# Editing an antibody Fv against Mini-ribonuclease 3

The target was Mini-ribonuclease 3 from Eubacteriales: MKETIMNKNIQALLACNKEILNHKATEYSPLALAYIGDGVYEIFVRTYVINKGNAPVNKMHKASRELVRAETQAKIYHSIEKQLTEEETNVLRRGRNAKSISVPKNADMTQYRHATGLEALIGYLYIKGEIERINELINLGLMGLSNEV

The starting Fv, numbered sequentially along each chain, was: VH: DVQLQESGPSLVKPSQTLSLTCSVTGDLLLRYRSSWIRKFPGNRLEYMGFVAADGDTFYNPSLKSRISITRDTSKNQYYLDLNSVTTEDTATYYCANTRQYYWGQGTLVTVSA VL: DIVLTQSPATLSVTPGNSVSLSCRASQSVRQQLHWYQQKSHESPRLLIKYTSMLESGIPSRFSGSGSGTDFTLSINSVETEDFGMYFCQQRRRTLPTFGGGTKLEIK

Structure prediction before any mutation:
Amino acid sequence: MKETIMNKNIQALLACNKEILNHKATEYSPLALAYIGDGVYEIFVRTYVINKGNAPVNKMHKASRELVRAETQAKIYHSIEKQLTEEETNVLRRGRNAKSISVPKNADMTQYRHATGLEALIGYLYIKGEIERINELINLGLMGLSNEV
Amino acid sequence: DVQLQESGPSLVKPSQTLSLTCSVTGDLLLRYRSSWIRKFPGNRLEYMGFVAADGDTFYNPSLKSRISITRDTSKNQYYLDLNSVTTEDTATYYCANTRQYYWGQGTLVTVSA
Amino acid sequence: DIVLTQSPATLSVTPGNSVSLSCRASQSVRQQLHWYQQKSHESPRLLIKYTSMLESGIPSRFSGSGSGTDFTLSINSVETEDFGMYFCQQRRRTLPTFGGGTKLEIK
């Protein structure tokens, strides 16, 4: 099996924390899955950004902010949807349909909910140890963004 | 490199439990969905079930009353137990991971008196 | 369960010619259709994932197309190493299922 260096590093982090995680992914609420998925998504995004070259840090932060915003995550949501299993689709939609504690006043509600759905799916896959799947989905989503030029 | 290897008996009597082990290199049990798949004579493939890294399991409904898939992460192994076997369970058994991305070599198990 | 029907059951071809293998699903699997090759005495090998994504290390003469219920694996300019069994698999439902296979053999 061939595996990227990033997937190996994230797998080592998951292995390090496995004794602490005493719940199955299905036992977490969609918002709890989105909570951890937000962090996982950002690790992949920042790795993507830093791999483009050793740019000044302020340019890297700007690129990362663009990729983590709800609008971008909503686009990724739609780009990946047809490649999901029934299991993954159910998690994505549960996250999308979860009632948030609060919504930013000026947020596009559709975009915000789709972003939460994406993060819930990523968190779900992370807890289940499916790091290579996360990488596949994020890369597919990033390709979809390029095709919207 | 990642490797999976099946081990266990090649001959099992009817009504007994078929028990197989999949040995995995490189900490795959913590990182991947661990599956069992079998191939019957005549080339029919059947997905049997999985255990995920979080310990969650799924079993083919046709086998659900007879099948158990477990793991031991300290040994990098996961296991198939199939109870109450009949001659219809004669097949080549494969362990696989990463959503059937990578397969073991397979082990032929014959169920006969 | 989603039934996958592969046709033809056997396909005889002279090396150098191109072939197409069909897989039909009993209900939509969207893009969750994958193709495997299995040669004699070997384990299955993933060729194509998600309908059309070529797996790393697989020759570019292999390609996949389709969506929903109707899928095709194409092999341009078949080589002698390509002979063997080909299986489609869906992973849309929680229970993955496989097609009955197509045997690709030398004419």

Every structure and binding effect described here was predicted by computation, not measured.

## Trial 1: heavy-chain R99L and light-chain R30I

Heavy-chain R99, in CDR-H3, formed salt bridges with target E88 and E130 but also lay against the positive R133. Light-chain R30, in CDR-L1, sat near another positive residue, target R93.

The modelled interaction was about as strong as that of the starting design, which remained the reference. L99 grazed target R133 and E136, and I30 rested on K82. Relief from repulsion may have offset the lost salt bridges.

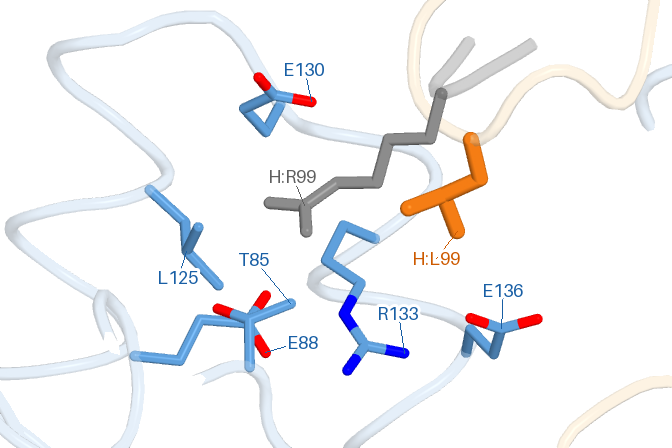
Heavy-chain R99L near target E88, E130, R133 and E136, with the old side chain gray, the new one orange and target residues blue. Only one of the repeated predictions is pictured each time, with dashes for its possible hydrogen bonds; the discussion ignores those that don't recur across predictions.

## Trial 2: light-chain Y50L and R93E

Y50, in CDR-L2, lay against target Q83 and R133 and hydrogen-bonded to R133 and E136. Light-chain R93, in CDR-L3, paired with target E86.

This variant was far inferior by the score and could not be placed reliably on the target. Leucine lacks tyrosine's ring and hydroxyl, and glutamate could repel E86, so either edit might have been responsible.

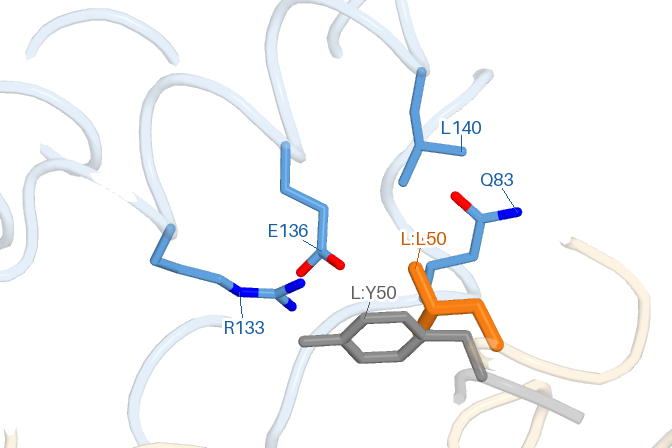
Light-chain Y50L with target Q83, R133, E136 and L140.

## Trial 3: heavy-chain Y102G and light-chain R92T

Heavy-chain Y102 had no persistent target contact. Light-chain R92 hydrogen-bonded to target T89 and along the backbone of L84, T85 and E86.

The pair underperformed in silico, and its binding position was uncertain. Threonine may have been too short to cover that stretch, or glycine may have loosened CDR-H3.

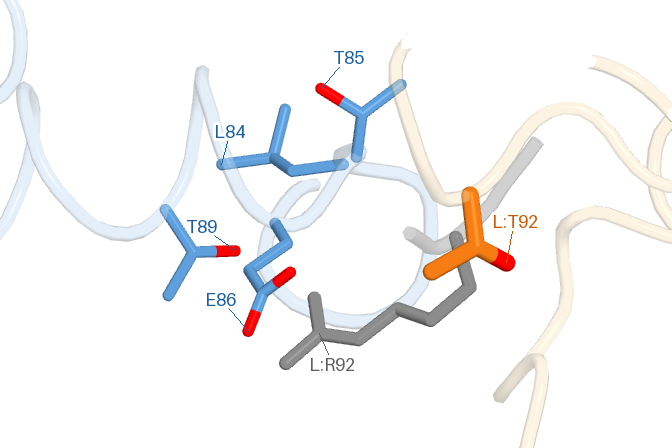
Light-chain R92T with target L84, T85, E86 and T89.

## Trial 4: heavy-chain D56N

D56, in CDR-H2, touched target K24 and formed a salt bridge with K128.

Predicted affinity hardly moved, and the edit was not kept. N56 only brushed K24, and neighbouring heavy-chain A53 and D54 lost hydrogen bonds to the target backbone. New packing, including light-chain Y50 on target E136 and M53 on L140, may have compensated.

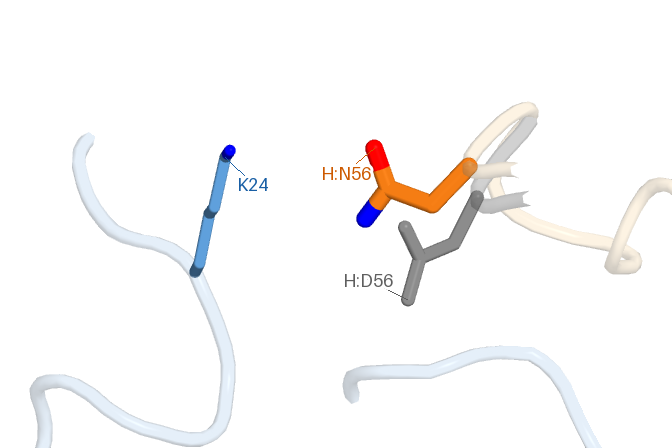
Heavy-chain D56N near target K24, with the old binder laid onto the new pose.

## Trial 5: heavy-chain D54T and light-chain Y50R

Heavy-chain D54 touched target K24 and I127, bonded to the A25 backbone and paired with K128. Light-chain Y50 bridged target R133 and E136.

The modelled interaction got much weaker, with no dependable pose. Threonine gave up a negative charge, while arginine could have been repelled by R133; the two effects could not be separated.

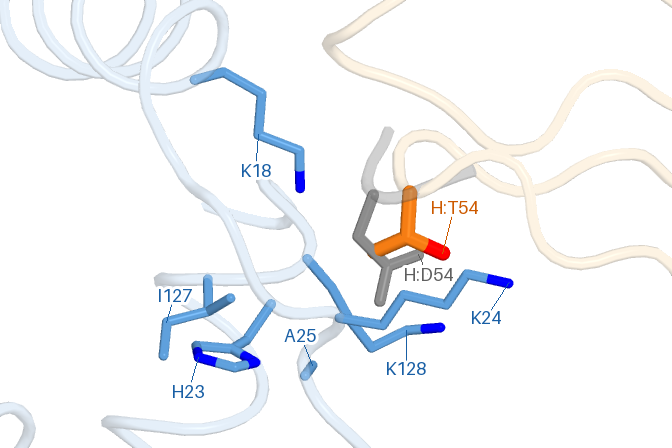
Heavy-chain D54T with target K24, A25, I127 and K128.

## Trial 6: heavy-chain R31W and D54E, light-chain Y50F and R92P

Heavy-chain R31 rested on target Q11, and D54 paired with K128. Light-chain Y50 bonded to target R133 and E136, and R92 to the L84–E86 backbone.

These edits were expected to reduce affinity sharply, and no trustworthy complex emerged. Phenylalanine lacks the hydroxyl and proline cannot donate a backbone hydrogen bond, though the larger heavy-chain residues could also have interfered.

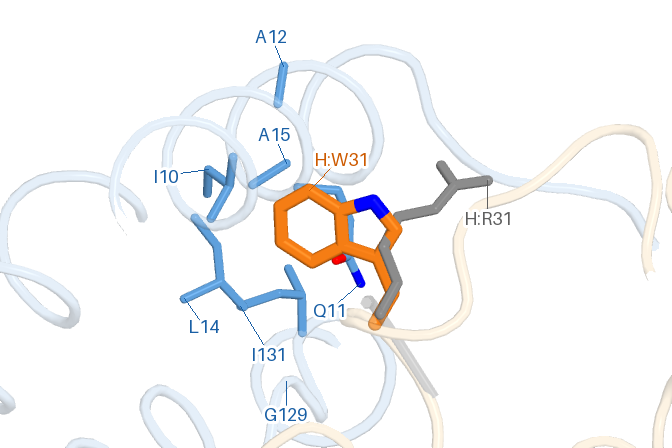
Heavy-chain R31W near target Q11, A15 and G129, with the variant laid onto the earlier design's pose.

## Trial 7: heavy-chain R33Y and light-chain R92F

Heavy-chain R33 formed salt bridges with target E87 and E130, close to the positive K128. Light-chain R92 bonded to target L84–E86 and T89.

By the score this was a tie, so the reference stood. Y33 made no lasting contact. F92 lay over target T85 and E86 and kept the backbone bond to E86, while light-chain R30 took up bonding to T89. Ring packing apparently could stand in for some of arginine's hydrogen bonds.

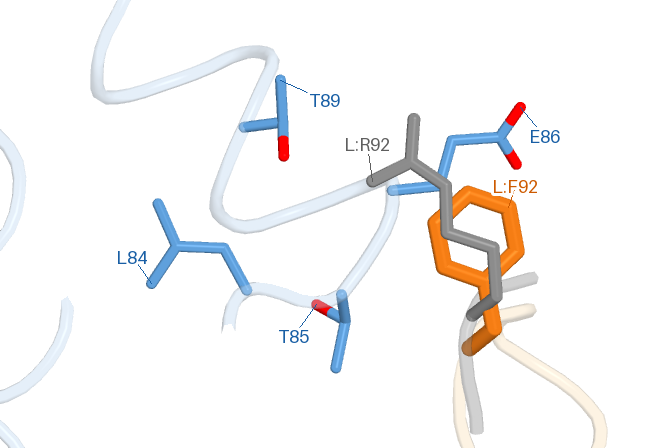
Light-chain R92F with target L84, T85, E86 and T89.

## Trial 8: heavy-chain T98G and light-chain Q31N

Heavy-chain T98 had no stable target contact. Light-chain Q31 lay against target K82, and their backbones were hydrogen-bonded.

The variant performed on a par with the reference in silico and was set aside. G98 also stayed clear of the target, and N31 rested on Q83 instead of K82. Added packing by heavy-chain R31 on target A15 and R33 on E130 may have balanced the lost bond.

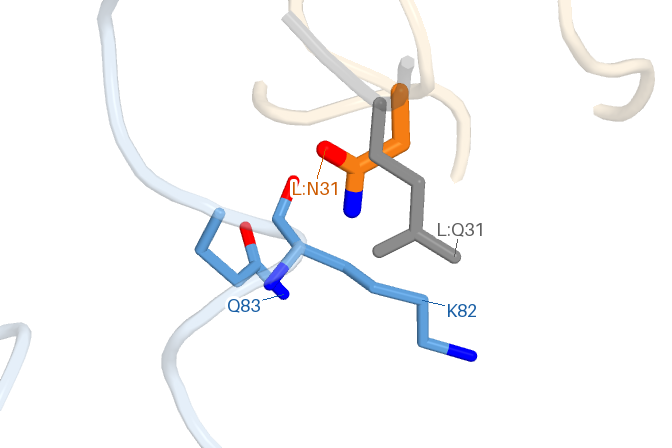
Light-chain Q31N with target K82 and Q83.

## Trial 9: heavy-chain R31N

R31, in CDR-H1, leaned on target Q11 and had no salt bridge.

This edit was expected to enhance affinity, and the variant became the reference. N31 only skimmed target Q11, A15, K18 and G129, but the backbone of heavy-chain L30 gained a hydrogen bond to K18. A short, neutral side chain probably let the loop settle nearer that lysine.

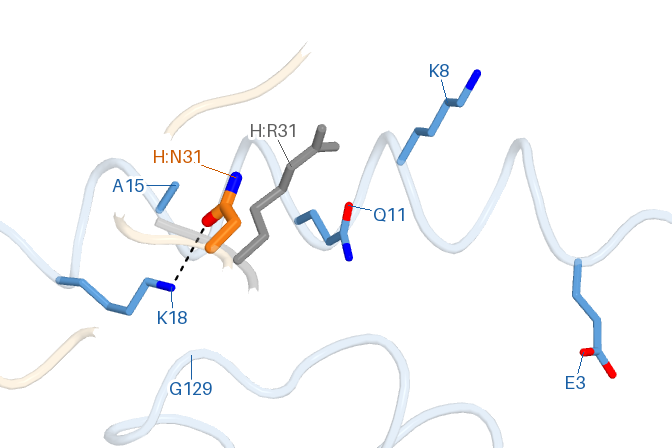
Heavy-chain R31N with target Q11, A15, K18 and G129.

## Trial 10: heavy-chain R99Y and light-chain M53I

Heavy-chain R99 paired with target E88 and E130 while pressed against R133. Light-chain M53 just reached target Q83.

The modelled interaction got stronger, and both edits were carried forward. Y99 lay against R133 without repelling it, and I53 grazed Q83 and L140. Light-chain Y50 gained packing on target L140 and R30 on K82, although K49 lost its salt bridge to E136. An aromatic ring plausibly suited R133, but neither edit was tested alone.

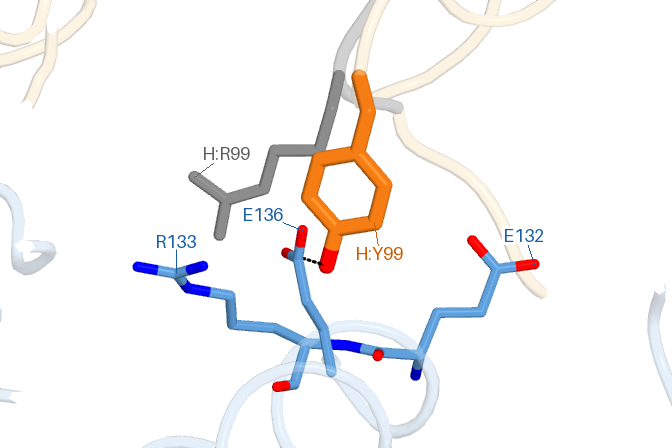
Heavy-chain R99Y near target E132, R133 and E136, with the old binder laid onto the new pose.

## Trial 11: heavy-chain D54N

In this reference, D54 made only glancing contact with target K128.

The variant was inferior by the score and was dropped. N54 touched K128 and bonded to its backbone, while light-chain R30 lost its packing on target K82. Those contacts did not clearly explain the decline.

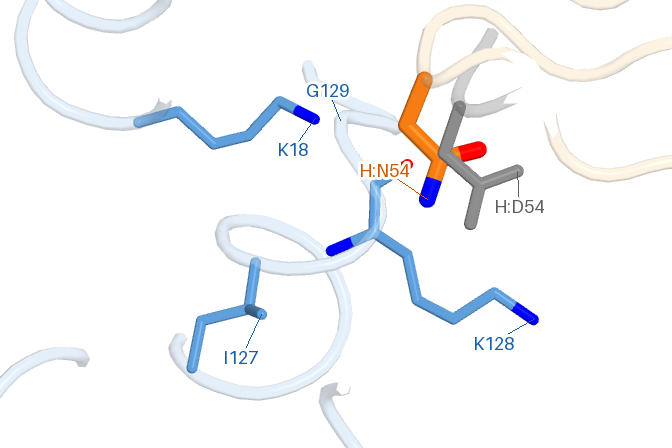
Heavy-chain D54N with target K18, I127, K128 and G129.

## Trial 12: heavy-chain D54G and Y99K, light-chain R30G and Y50H

Heavy-chain D54 grazed target K128, and Y99 lay on R133. Light-chain R30 touched target K82, while Y50 covered Q83, E136 and L140 and bonded to R133 and E136.

In silico the combination underperformed badly, leaving no credible pose. Lysine restored a positive charge beside R133, histidine shortened the reach of position 50, and the glycines may have loosened their loops. Any of these could have contributed.

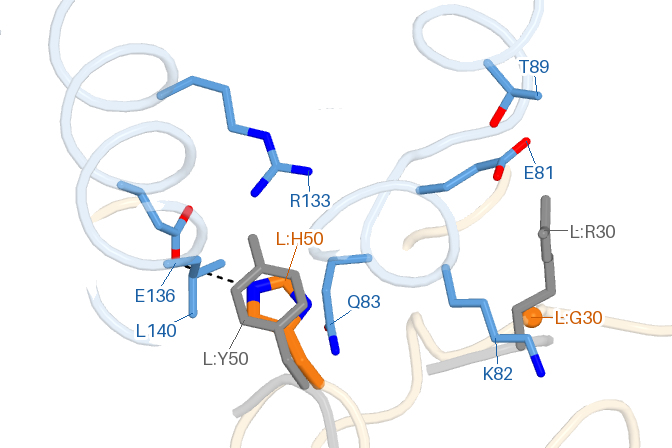
Light-chain Y50H and R30G with target K82, Q83, R133, E136 and L140.

## Trial 13: heavy-chain D27H, light-chain Q31D, Y50E and R92Y

Heavy-chain D27 sat near the acidic target residues E3 and E132. Light-chain Q31 held target K82, Y50 bridged R133 and E136, and R92 ran along L84–E86 and T89.

Predicted affinity fell steeply, and the pose was unreliable. Glutamate at position 50 would have faced target E136 and lost the ring packing, a plausible but unisolated cause.

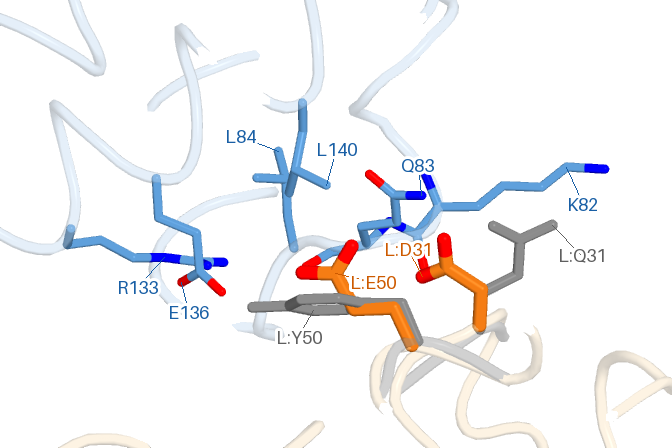
Light-chain Y50E and Q31D near target K82, Q83, R133 and E136, with the variant laid onto the earlier design's pose.

## Trial 14: light-chain Q32N and R92F

Q32 touched target Q83 and L84 and bonded to the Q83 backbone. R92 lay over target T85 and E86 and bonded to L84, E86 and T89.

The pair outperformed the reference in silico and replaced it. N32 bonded to the backbones of both Q83 and L84. F92 kept the packing and the E86 backbone bond, and light-chain R30 picked up T89. Neighbours thus seemed to take over arginine's polar work, although the gain could not be assigned to one edit.

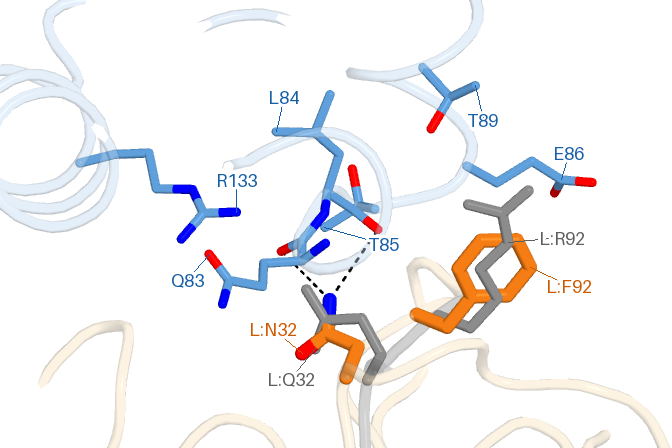
Light-chain R92F and Q32N with target Q83, L84, T85, E86 and T89.

## Trial 15: heavy-chain D54N and Y101H

D54 now rested on target K128. Y101, in CDR-H3, touched and hydrogen-bonded to target E136.

The modelled interaction was essentially unchanged, and neither edit was kept. N54 again bonded to the K128 backbone, perhaps offsetting H101's loss of steady contact and the lost bond between light-chain R30 and target T89.

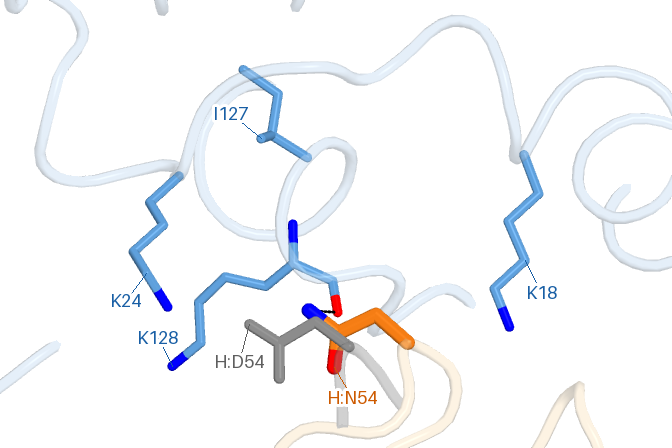
Heavy-chain D54N with target K18, K24, I127 and K128.

## Trial 16: heavy-chain Y101S and light-chain Q31N

Heavy-chain Y101 bonded to target E136, and light-chain Q31 held K82 through packing and a backbone bond.

Together the edits were expected to reduce affinity, so the reference stayed. N31 preserved the K82 contacts, whereas S101 no longer reached E136. That loss was the likelier cause, though histidine had also lost the contact, in different company, without a net penalty.

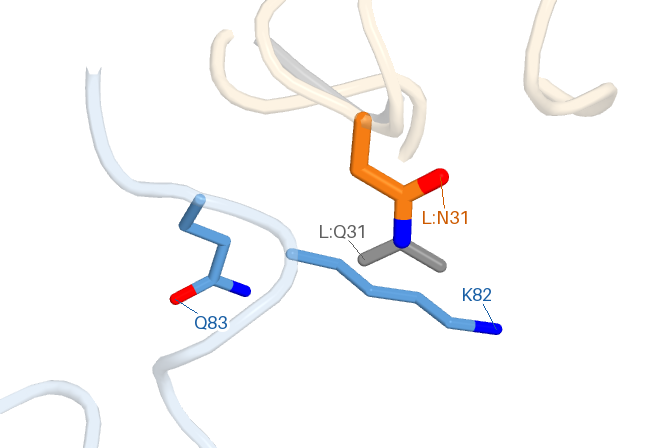
Light-chain Q31N with target K82 and Q83.

## Trial 17: heavy-chain Y32N, A52S and D54N, light-chain R93S

Heavy-chain Y32 rested on target E132, A52 brushed E130, and D54 touched K128. Light-chain R93 formed a salt bridge with target E86.

This variant was superior by the score and became the reference. The pose shifted: heavy-chain N32 and S52 kept their predecessors' contacts, and N54 bonded to the K128 backbone. Light-chain S93 let go of target E86, and R30 lost T89. The contacts did not account for the gain; since D54N alone had been unfavorable earlier, the combination and new pose may have mattered.

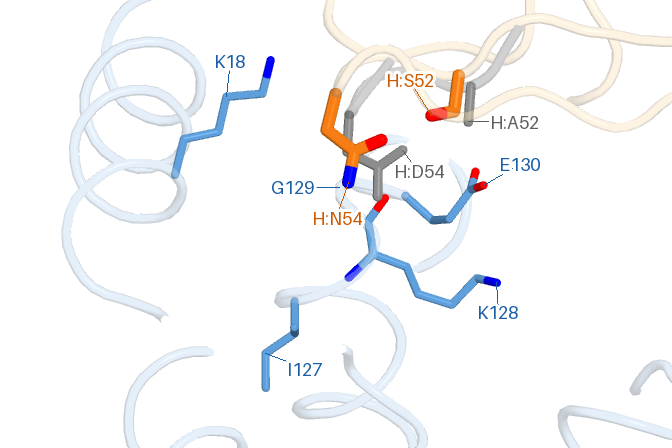
Heavy-chain D54N and A52S near target K128, G129 and E130, with the old binder laid onto the new pose.

## The best design

The trial 17 design was the best overall, far superior to the start by the score and with a confidently predicted interface. It carried heavy-chain R31N, Y32N, A52S, D54N and R99Y, and light-chain Q32N, M53I, R92F and R93S.

Its sequence was: VH: DVQLQESGPSLVKPSQTLSLTCSVTGDLLLNNRSSWIRKFPGNRLEYMGFVSANGDTFYNPSLKSRISITRDTSKNQYYLDLNSVTTEDTATYYCANTYQYYWGQGTLVTVSA VL: DIVLTQSPATLSVTPGNSVSLSCRASQSVRQNLHWYQQKSHESPRLLIKYTSILESGIPSRFSGSGSGTDFTLSINSVETEDFGMYFCQQRFSTLPTFGGGTKLEIK

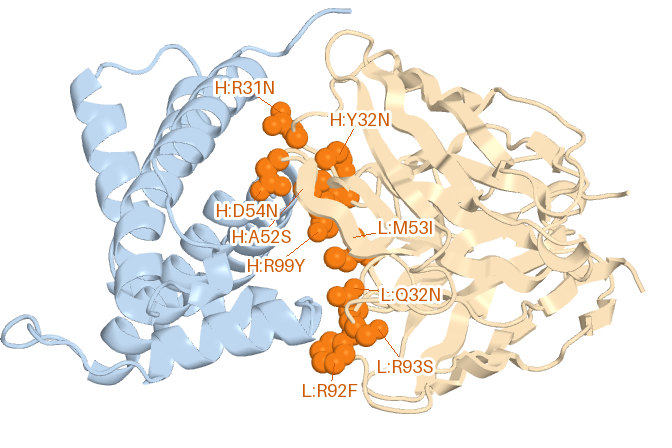
The final complex, with the target pale blue, the binder pale orange and side chains that differ from the start as orange spheres.

## What the target wants

Around target R133, E136 and L140, the predictions favored tyrosines: light-chain Y50 for packing and hydrogen bonds, heavy-chain Y99 against R133, and, less certainly, heavy-chain Y101 reaching E136. Every variant replacing Y50 fared far worse, although each carried other edits.

Along target K82–E86, they favored backbone recognition by light-chain Q31 and N32, with the ring of F92 over T85 and E86. Near target K18, a small neutral residue at heavy-chain 31 was preferred, the only gain traced to a single edit. Heavy-chain R33 still paired with target E130, while N54 at K128 depended on context.

The predictions argued against replacing light-chain Y50 and, more tentatively, against threonine or proline at light-chain 92, serine at heavy-chain 101 and added positive charge beside target R133. Salt bridges were often dispensable: the favored design gave up several and relied more on aromatic packing and backbone hydrogen bonds.